# Design review: a minibinder against a Bacillota YbaK domain

A loop phenylalanine, flanked by aliphatic side chains and lysines, is the most distinctive residue of this site on the YbaK prolyl-tRNA synthetase associated domain-containing protein from Bacillota. All structures and outcomes described here are computed by a structural model, so they are plausible predictions that no measurement has verified.

Target sequence: MNPYEQVKAELDKLDIKFDMVEHPAVYTSEEADKYVVGKAGMKVKSLFLTDNKKRNFYLVFMADDKRLDMKKFAERVNEKHIKFASEKILFDKLGLRPGFVSIFGLLNNSARDVKVYFEKSIIGELPLTFHPNDNTKTLFVKMSDLKKFLNDLGYEYNVIEM

Starting design, a 72-residue minibinder: MDFDEVKYLHYIFIEYGLEDALEALESLVLESGDFKYFLDNIIEYKENTKDEKDKKFFENMLKKLEEIKEAQ

Predicted complex (target, then binder):
Amino acid sequence: MNPYEQVKAELDKLDIKFDMVEHPAVYTSEEADKYVVGKAGMKVKSLFLTDNKKRNFYLVFMADDKRLDMKKFAERVNEKHIKFASEKILFDKLGLRPGFVSIFGLLNNSARDVKVYFEKSIIGELPLTFHPNDNTKTLFVKMSDLKKFLNDLGYEYNVIEM
Amino acid sequence: MDFDEVKYLHYIFIEYGLEDALEALESLVLESGDFKYFLDNIIEYKENTKDEKDKKFFENMLKKLEEIKEAQ
């Protein structure tokens, strides 16, 4: 089953409705935004982070026009230093490559050891944008449905102000 | 599985900015201990890119590598 079909099957199982746009493969949020111009949605980017000892793993979602304050995030999670996880760690934990990072990568996190964070400004009435582990598609999913998805997988999530 | 860490650093540059990419470079170099891998591959990328923004990025990475080496 390809990555999109796996995501769709999970969302369908949970009775989660979503809008989808198909486009050529994109590797950045700026590229993806070109194909969804004029469609209502909160444009989200995803960061996959870890600490120096690689004991904790963080999947952080924020508006794609904002920059994460790494020092503030480190303080928020009680770490001295937070950094981007290596490509190997990203693949081992989420089964994804750079440019594909998505909340739906949690389907591949069998250890259930990734901690989920939403930056407060992306939470609202607009659906959030994510690739369905496939960078030729952008899904639009309501926050309430994403909460349902996370709960079904056994994840809690955190909200941070940056 | 074959990973291309320099391509990953370029992705970080594009998506998150130069500062984040340079910090990631330093972290990856120090963690791996493989200075030669990064040097050789960054030079190769710089020589093969035609995009001026990307060329400047790779130049900044080479400068950062020199700083890391001198601090050792």
């Amino acid at each position: 089953m390809n990555p999109y079909e796996q995501v769709k099957a999970e969302l369908d199982k949970l009775d989660i409705k979503f809008d989808m746009v198909e486009h050529p493969a994109v590797y950045t949020s700026e590229e993806a935004d070109k194909y969804v111009v004029g469609k209502a949605g909160m444009k989200v980017k995803s960061l996959f982070l870890t600490d120096n000892k690689k004991r904790n793993f963080y999947l952080v979602f924020m508006a794609d026009d904002k920059r994460l304050d790494m020092k503030k995030f480190a303080e928020r999670v009680n770490e001295k230093h937070i950094k981007f996880a290596s490509e190997k760690i990203l693949f081992d934990k989420l089964g994804l490559r750079p440019g594909f990072v998505s909340i739906f990568g949690l389907l591949n996190n069998s250890a259930r050891d990734v901690k989920v964070y939403f930056e407060k400004s992306i939470i609202g009435e607009l659906p959030l944008t994510f690739h369905p582990n496939d960078n030729t598609k952008t899904l639009f999913v309501k926050m309430s449905d994403l909460k349902k998805f996370l709960n079904d997988l056994g994840y809690e999530y955190n909200v941070i102000e940056m | 599985m074959d990973f291309d860490e320099v391509k990953y650093l370029h992705y970080i540059f594009i998506e998150y900015g130069l500062e984040d990419a340079l910090e990631a470079l330093e972290s990856l170099v120090l963690e791996s201990g493989d200075f030669k891998y990064f040097l050789d591959n960054i030079i190769e990328y710089k020589e093969n890119t035609k995009d001026e923004k990307d060329k400047k990025f790779f130049e900044n990475m080479l400068k950062k590598l020199e700083e890391i080496k001198e601090a050792q």

That phenylalanine is target F84, and the starting binder meets it with I12, Y16 and D20. The binder's N-terminal loop lies against target E87, K88, F91 and R97. Its first helix passes target P98, G99, T28 and S29, and its second helix reaches target R67, K54 and K83. Each step mutates the current lead, the best design so far, and is judged against it.

## Step 1: D4H

For D4H, the predicted effect on binding is about neutral. Binder D4, in the N-terminal loop, hydrogen bonds through its backbone to target E87. Histidine only grazes E87, while binder Y11 gains a hydrogen bond to the backbone of target G99, which may offset the loss. The starting design remains the lead.

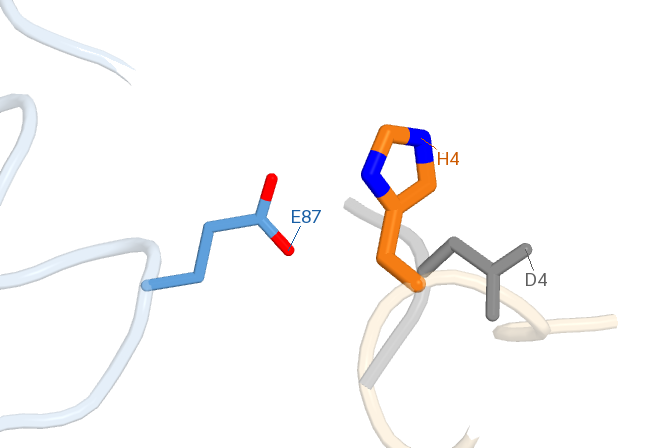
D4H beside target E87, with the old side chain in gray, the new one in orange and the target in blue. Dashes in these pictures mark polar contacts in a single prediction; some don't hold up in repeat predictions, and the text doesn't count them.

## Step 2: Y16F

Following Y16F, the binder is predicted to hold the target more tightly. On helix 1, Y16 rests against target K45, L47 and F84 and hydrogen bonds to the backbone of S46. Phenylalanine gives up that bond but keeps the packing, which suggests that the hydroxyl costs more to bury in this largely nonpolar spot than its bond repays. Y16F is carried forward.

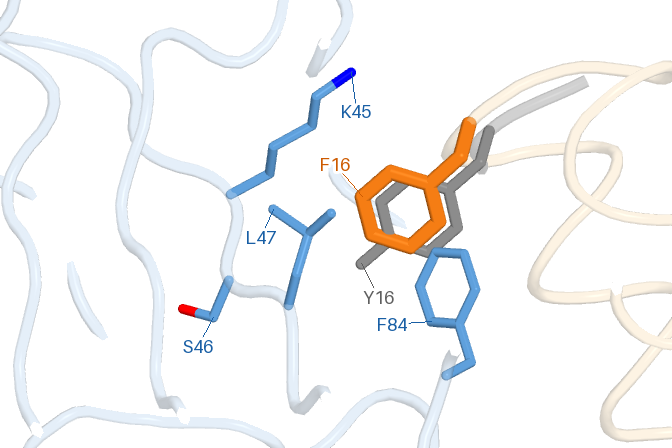
Y16F among target K45, S46, L47 and F84.

## Step 3: D4A

The binder bearing D4A is modelled to engage the target far less tightly than the current lead does. It has no reliable bound pose, so the fate of the hydrogen bond to target E87 is unknown. Alanine retains the backbone that makes this bond, and the contact alone does not explain the loss.

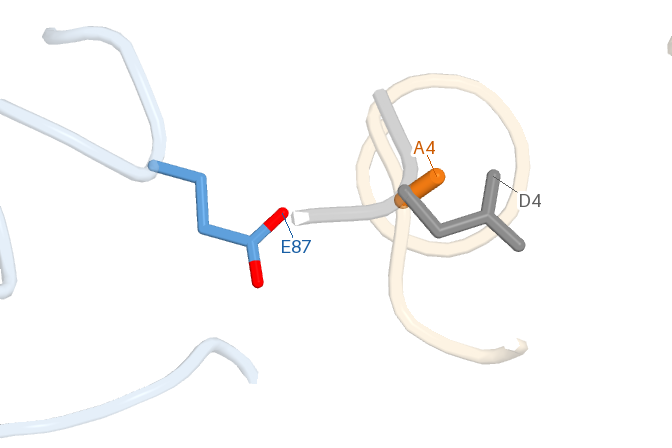
D4A next to target E87.

## Step 4: Y8R and I14V

Together, Y8R and I14V are expected to weaken binding greatly. In the lead's first helix, Y8 lies against target S86, E87 and P98 and hydrogen bonds to the backbone of A85, while I14 touches target T28. The variant cannot be placed with confidence. Arginine lacks the ring and valine has a shorter reach, so either or both could be responsible.

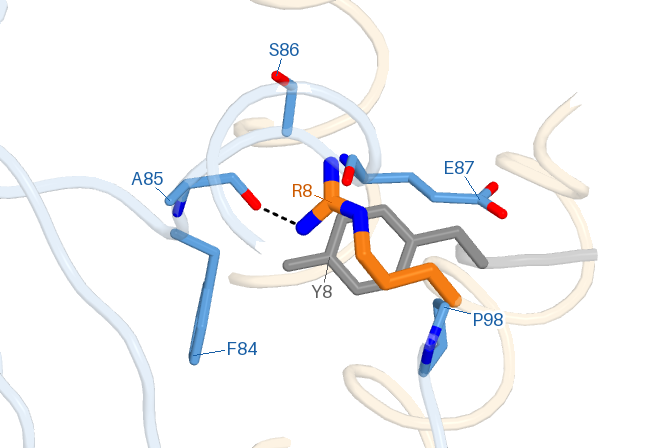
Y8R with target F84, A85, S86, E87 and P98.

## Step 5: E31N

The prediction for E31N is unfavorable. Binder E31, on helix 2, forms salt bridges with target K54 and K83, whereas asparagine hardly reaches either. The lysines probably prefer glutamate's length and negative charge to a short, neutral amide.

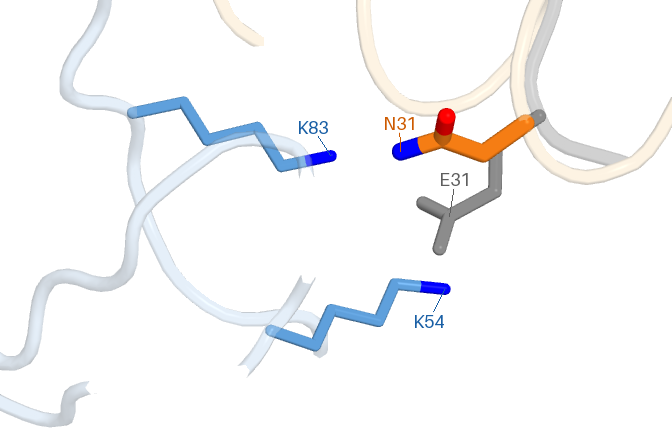
E31N near target K54 and K83.

## Step 6: D4Y

Following D4Y, predicted binding is much weaker. The lead's backbone hydrogen bond to target E87 has no counterpart to inspect, because the variant's pose is uncertain. Histidine is tolerated here while both alanine and tyrosine fare badly, so neither size nor aromaticity gives a simple rule.

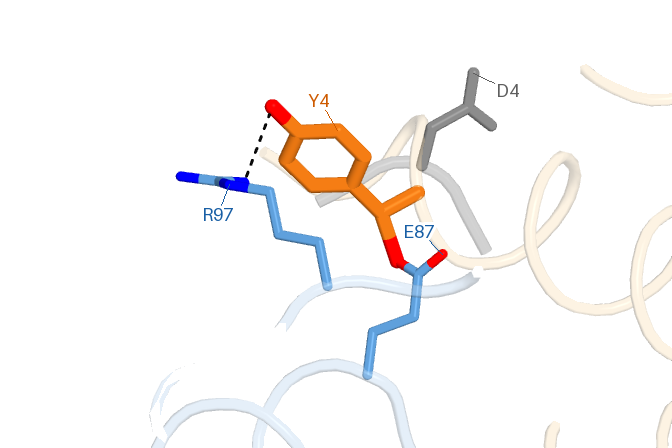
D4Y with target E87 and R97.

## Step 7: E15W

The binder bearing E15W is predicted to engage the target far more weakly than the current lead. From helix 1, E15 contacts target T28, S29 and K45. It hydrogen bonds to the side chain and backbone of S29, and through its own backbone to K45. No dependable pose emerges with tryptophan, whose bulky ring probably cannot replace a carboxylate as a hydrogen bond acceptor.

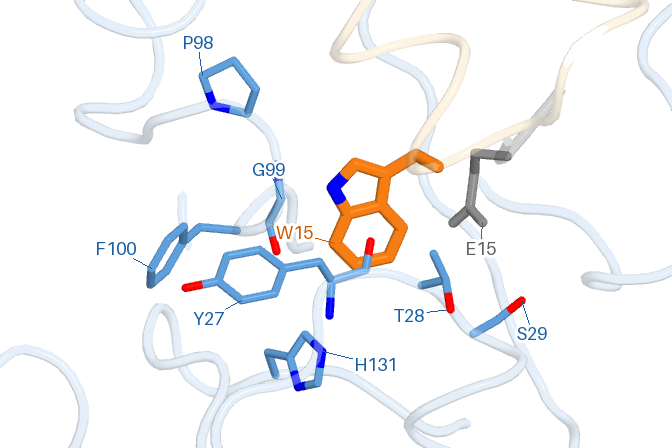
E15W amid target Y27, T28, S29, P98, G99, F100 and H131.

## Step 8: F3Y

F3Y is expected to leave binding roughly as it is. In the binder's N-terminal loop, F3 leans on target E87, K88 and F91. Tyrosine keeps E87 and K88 but loses F91, and elsewhere binder E31 gains packing against target K54. Either ring seems acceptable, and the lead keeps F3.

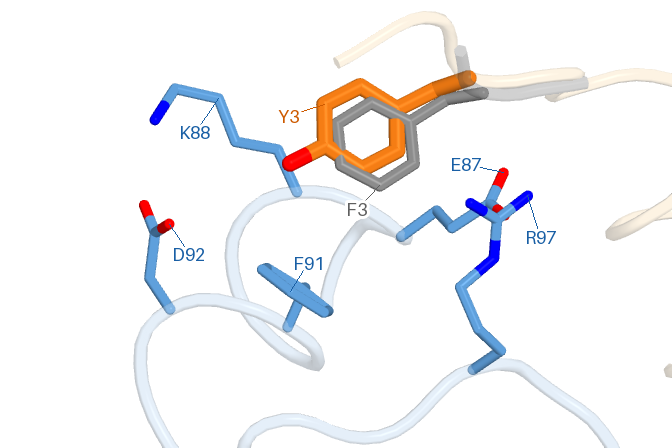
F3Y beside target E87, K88, F91, D92 and R97.

## Step 9: E19W

For E19W, the computed effect is strongly unfavorable. Binder E19, on helix 2, lies against target R67 and forms a salt bridge with it. The tryptophan variant has no trustworthy pose, leaving open whether lost charge or added bulk does the damage.

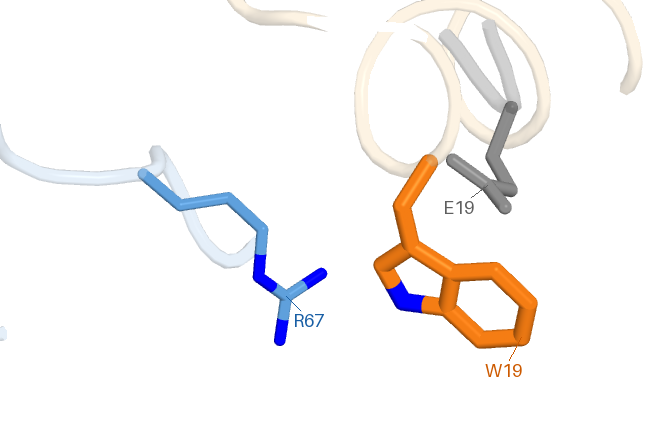
E19W next to target R67.

## Step 10: Y8L and Y11Q

Following Y8L and Y11Q, the binder is predicted to hold the target far less tightly. In the lead, these helix 1 tyrosines both touch target P98. Y8 also meets target A85, S86 and E87, and Y11 meets target Y27 and G99. The variant's placement is unresolved. Flat rings plausibly suit these loops, but neither this step nor step 4 isolates either tyrosine.

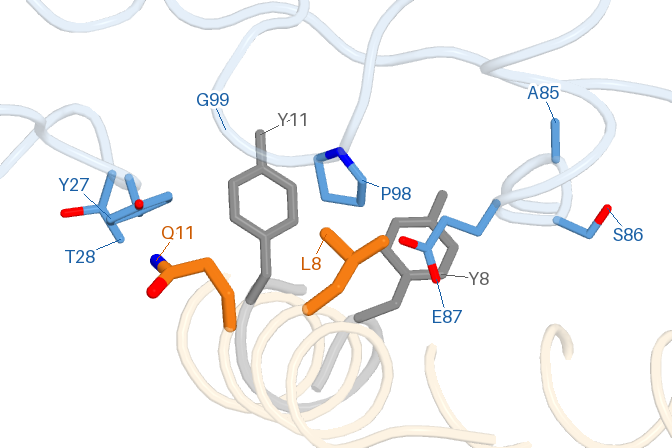
Y8L and Y11Q laid onto the earlier design's pose, with target Y27, T28, A85, S86, E87, P98 and G99.

## Step 11: F16L

With F16L, modelled binding is far weaker than in the current lead. Binder F16 fits against target K45, L47 and F84, while the leucine variant finds no convincing pose. Hydrophobicity alone appears insufficient, and the site probably needs the breadth of an aromatic ring.

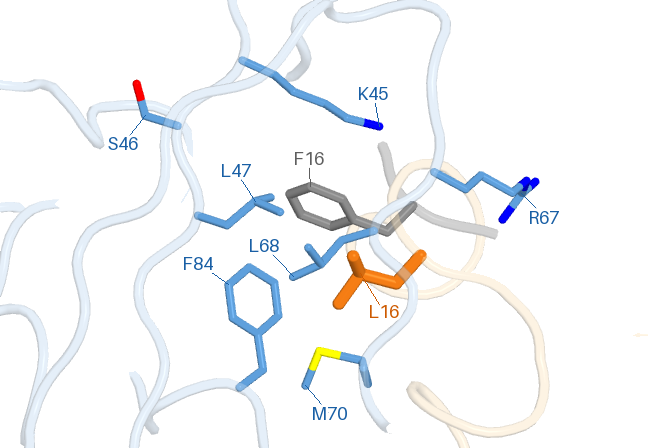
F16L among target K45, S46, L47, R67, L68, M70 and F84.

## Step 12: E15K

E15K is expected to weaken binding sharply. The variant cannot be positioned reliably, but a lysine side chain cannot accept hydrogen bonds from target S29 as glutamate can, and it would bring positive charge near target K45. Together with E15W, this points to a specific need for an acceptor here.

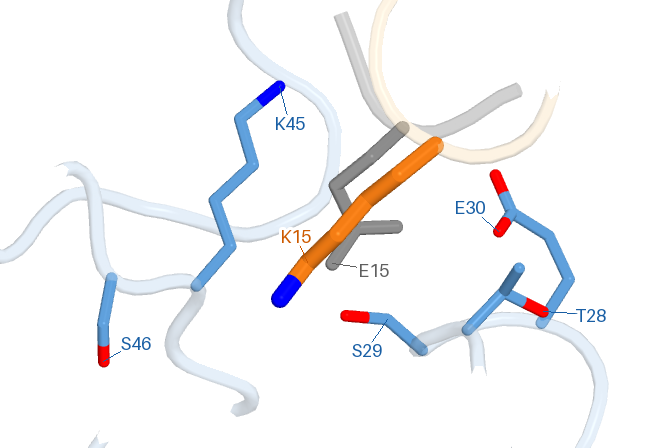
E15K with target T28, S29, E30, K45 and S46.

## Step 13: I12F

The prediction for I12F is strongly unfavorable. Binder I12, on helix 1, rests on target F84, and with phenylalanine there is no well-defined complex. Although aromatic rings often pair well, this space may only admit something as compact as isoleucine.

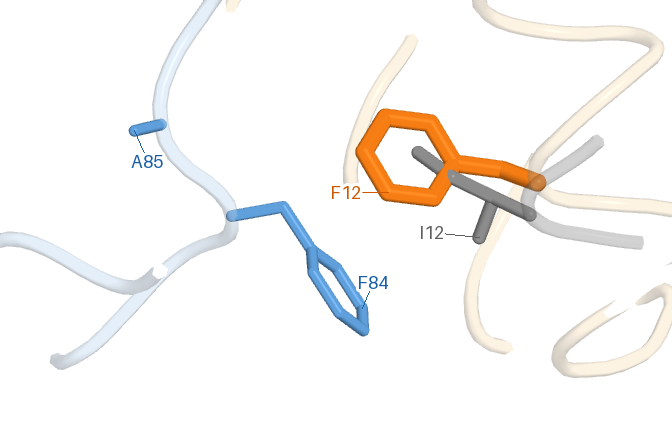
I12F beside target F84 and A85.

## Step 14: D20L

Following D20L, the binder is predicted to hold the target much more tightly. On helix 2, D20 forms a salt bridge with target R67 and touches F84. Leucine exchanges these for packing against target L68 and M70. Binder F16 also gains contact with L68, while binder M1 loses contact with target R97.

The likely reason is that leucine and F16 together cover a nonpolar patch, which is worth more than a salt bridge that keeps a charge beside greasy side chains. D20L joins Y16F in the lead.

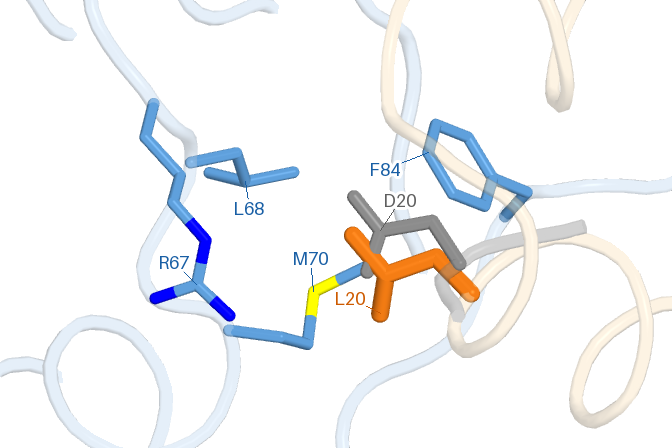
D20L with target R67, L68, M70 and F84.

## Step 15: E19V and E31P

The binder bearing E19V and E31P is computed to engage the target far less tightly than the current lead does. In this lead, E19 only brushes target R67, whereas E31 packs against target K54 and forms salt bridges with K54 and K83. Neither replacement keeps a consistent contact. Losing those bridges and putting proline into helix 2 are plausible causes, though E19V may contribute too.

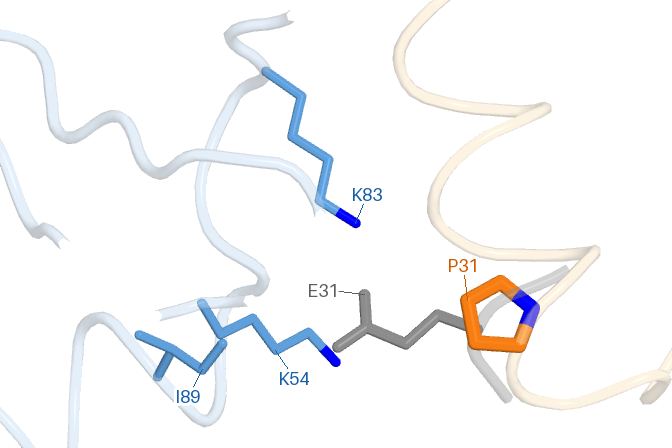
E31P near target K54, K83 and I89.

## Step 16: F3N and F16K

F3N with F16K is expected to weaken binding severely. The lead's F3 covers target E87, K88, F91 and R97, and its F16 meets target K45, L47, L68 and F84. With both rings replaced by polar side chains, no credible pose remains. Lysine seems ill suited to a nonpolar patch bordered by K45, but the two effects cannot be separated.

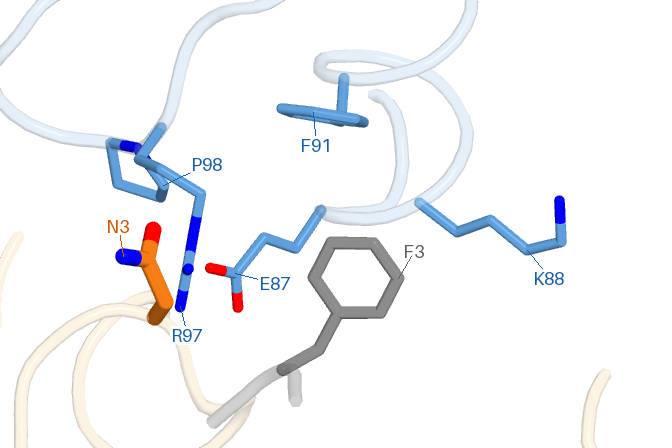
F3N laid onto the earlier design's pose, with target E87, K88, F91, R97 and P98.

## Step 17: M1Q and L18E

For M1Q with L18E, the predicted effect is favorable. At the binder's N-terminus, glutamine keeps methionine's contact with target F91 and adds a hydrogen bond to target R97. Binder K7 also gains packing against target Y27. Position 18, on helix 2, has no lasting target contact as either leucine or glutamate.

The new hydrogen bond may help, and so may a charged side chain at a position that could face solvent. Neither mutation is tested alone, and both are carried forward.

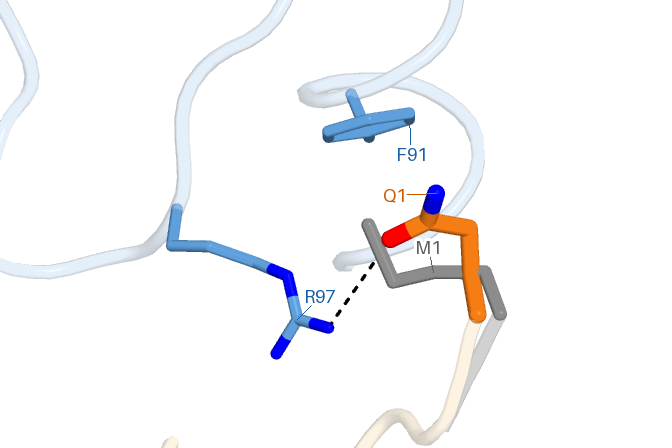
M1Q beside target F91 and R97.

## Step 18: F3E

Following F3E, the binder is predicted to hold the target less tightly. Glutamate still lies against target E87 and K88 but loses the ring's contacts with F91 and R97, and binder E31 stops packing against target K54. Since F3Y loses F91 at little cost, the likelier causes are the missing ring surface and a negative charge near target E87. The lead keeps F3.

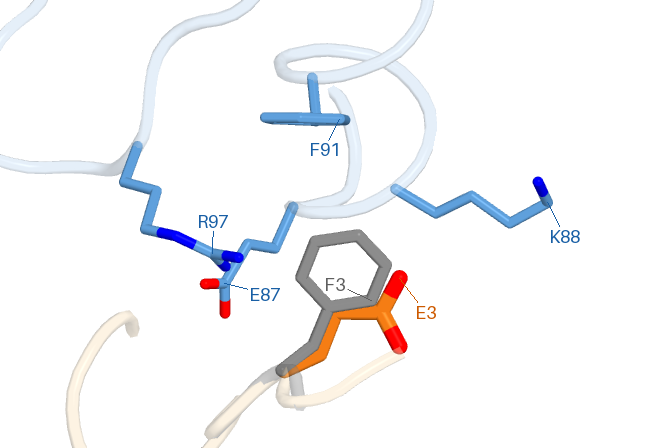
F3E with target E87, K88, F91 and R97.

## The resulting design: M1Q, Y16F, L18E and D20L

The best design of the series is the lead from step 17. It ranks far above the start in predicted binding, and its interface is modelled with confidence.

Final sequence: QDFDEVKYLHYIFIEFGEELALEALESLVLESGDFKYFLDNIIEYKENTKDEKDKKFFENMLKKLEEIKEAQ

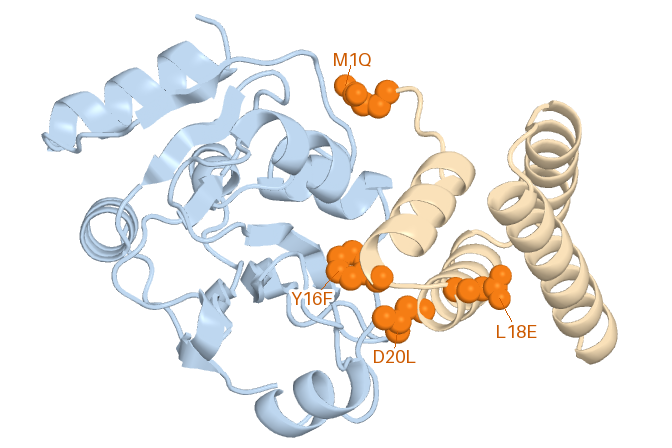
The final complex, with the target in pale blue, the binder in pale orange and side chains that differ from the start as orange spheres.

## What this target wants from a binder

The predictions favor well-fitted nonpolar side chains over target L47, L68, M70 and F84. Binder position 16 does best with phenylalanine, less well with tyrosine and poorly with leucine. Position 20 strongly prefers leucine to aspartate, even at the price of a salt bridge, and position 12 prefers isoleucine to the larger phenylalanine.

Around that patch, they favor matched polar groups: glutamate at binder position 15 to hydrogen bond with target S29, and glutamate at 31 to pair with target K54 and K83. Position 3 suits an aromatic ring against target E87 and K88. Binder Y8 and Y11 look worth keeping, as does Q1 with E18, although the evidence for these comes only from paired mutations.

In the binder, the predictions argue against tryptophan or lysine at 15, tryptophan at 19, glutamate at 3, and asparagine or probably proline at 31. At position 4 they favor aspartate or histidine over alanine or tyrosine, for reasons the contacts do not reveal.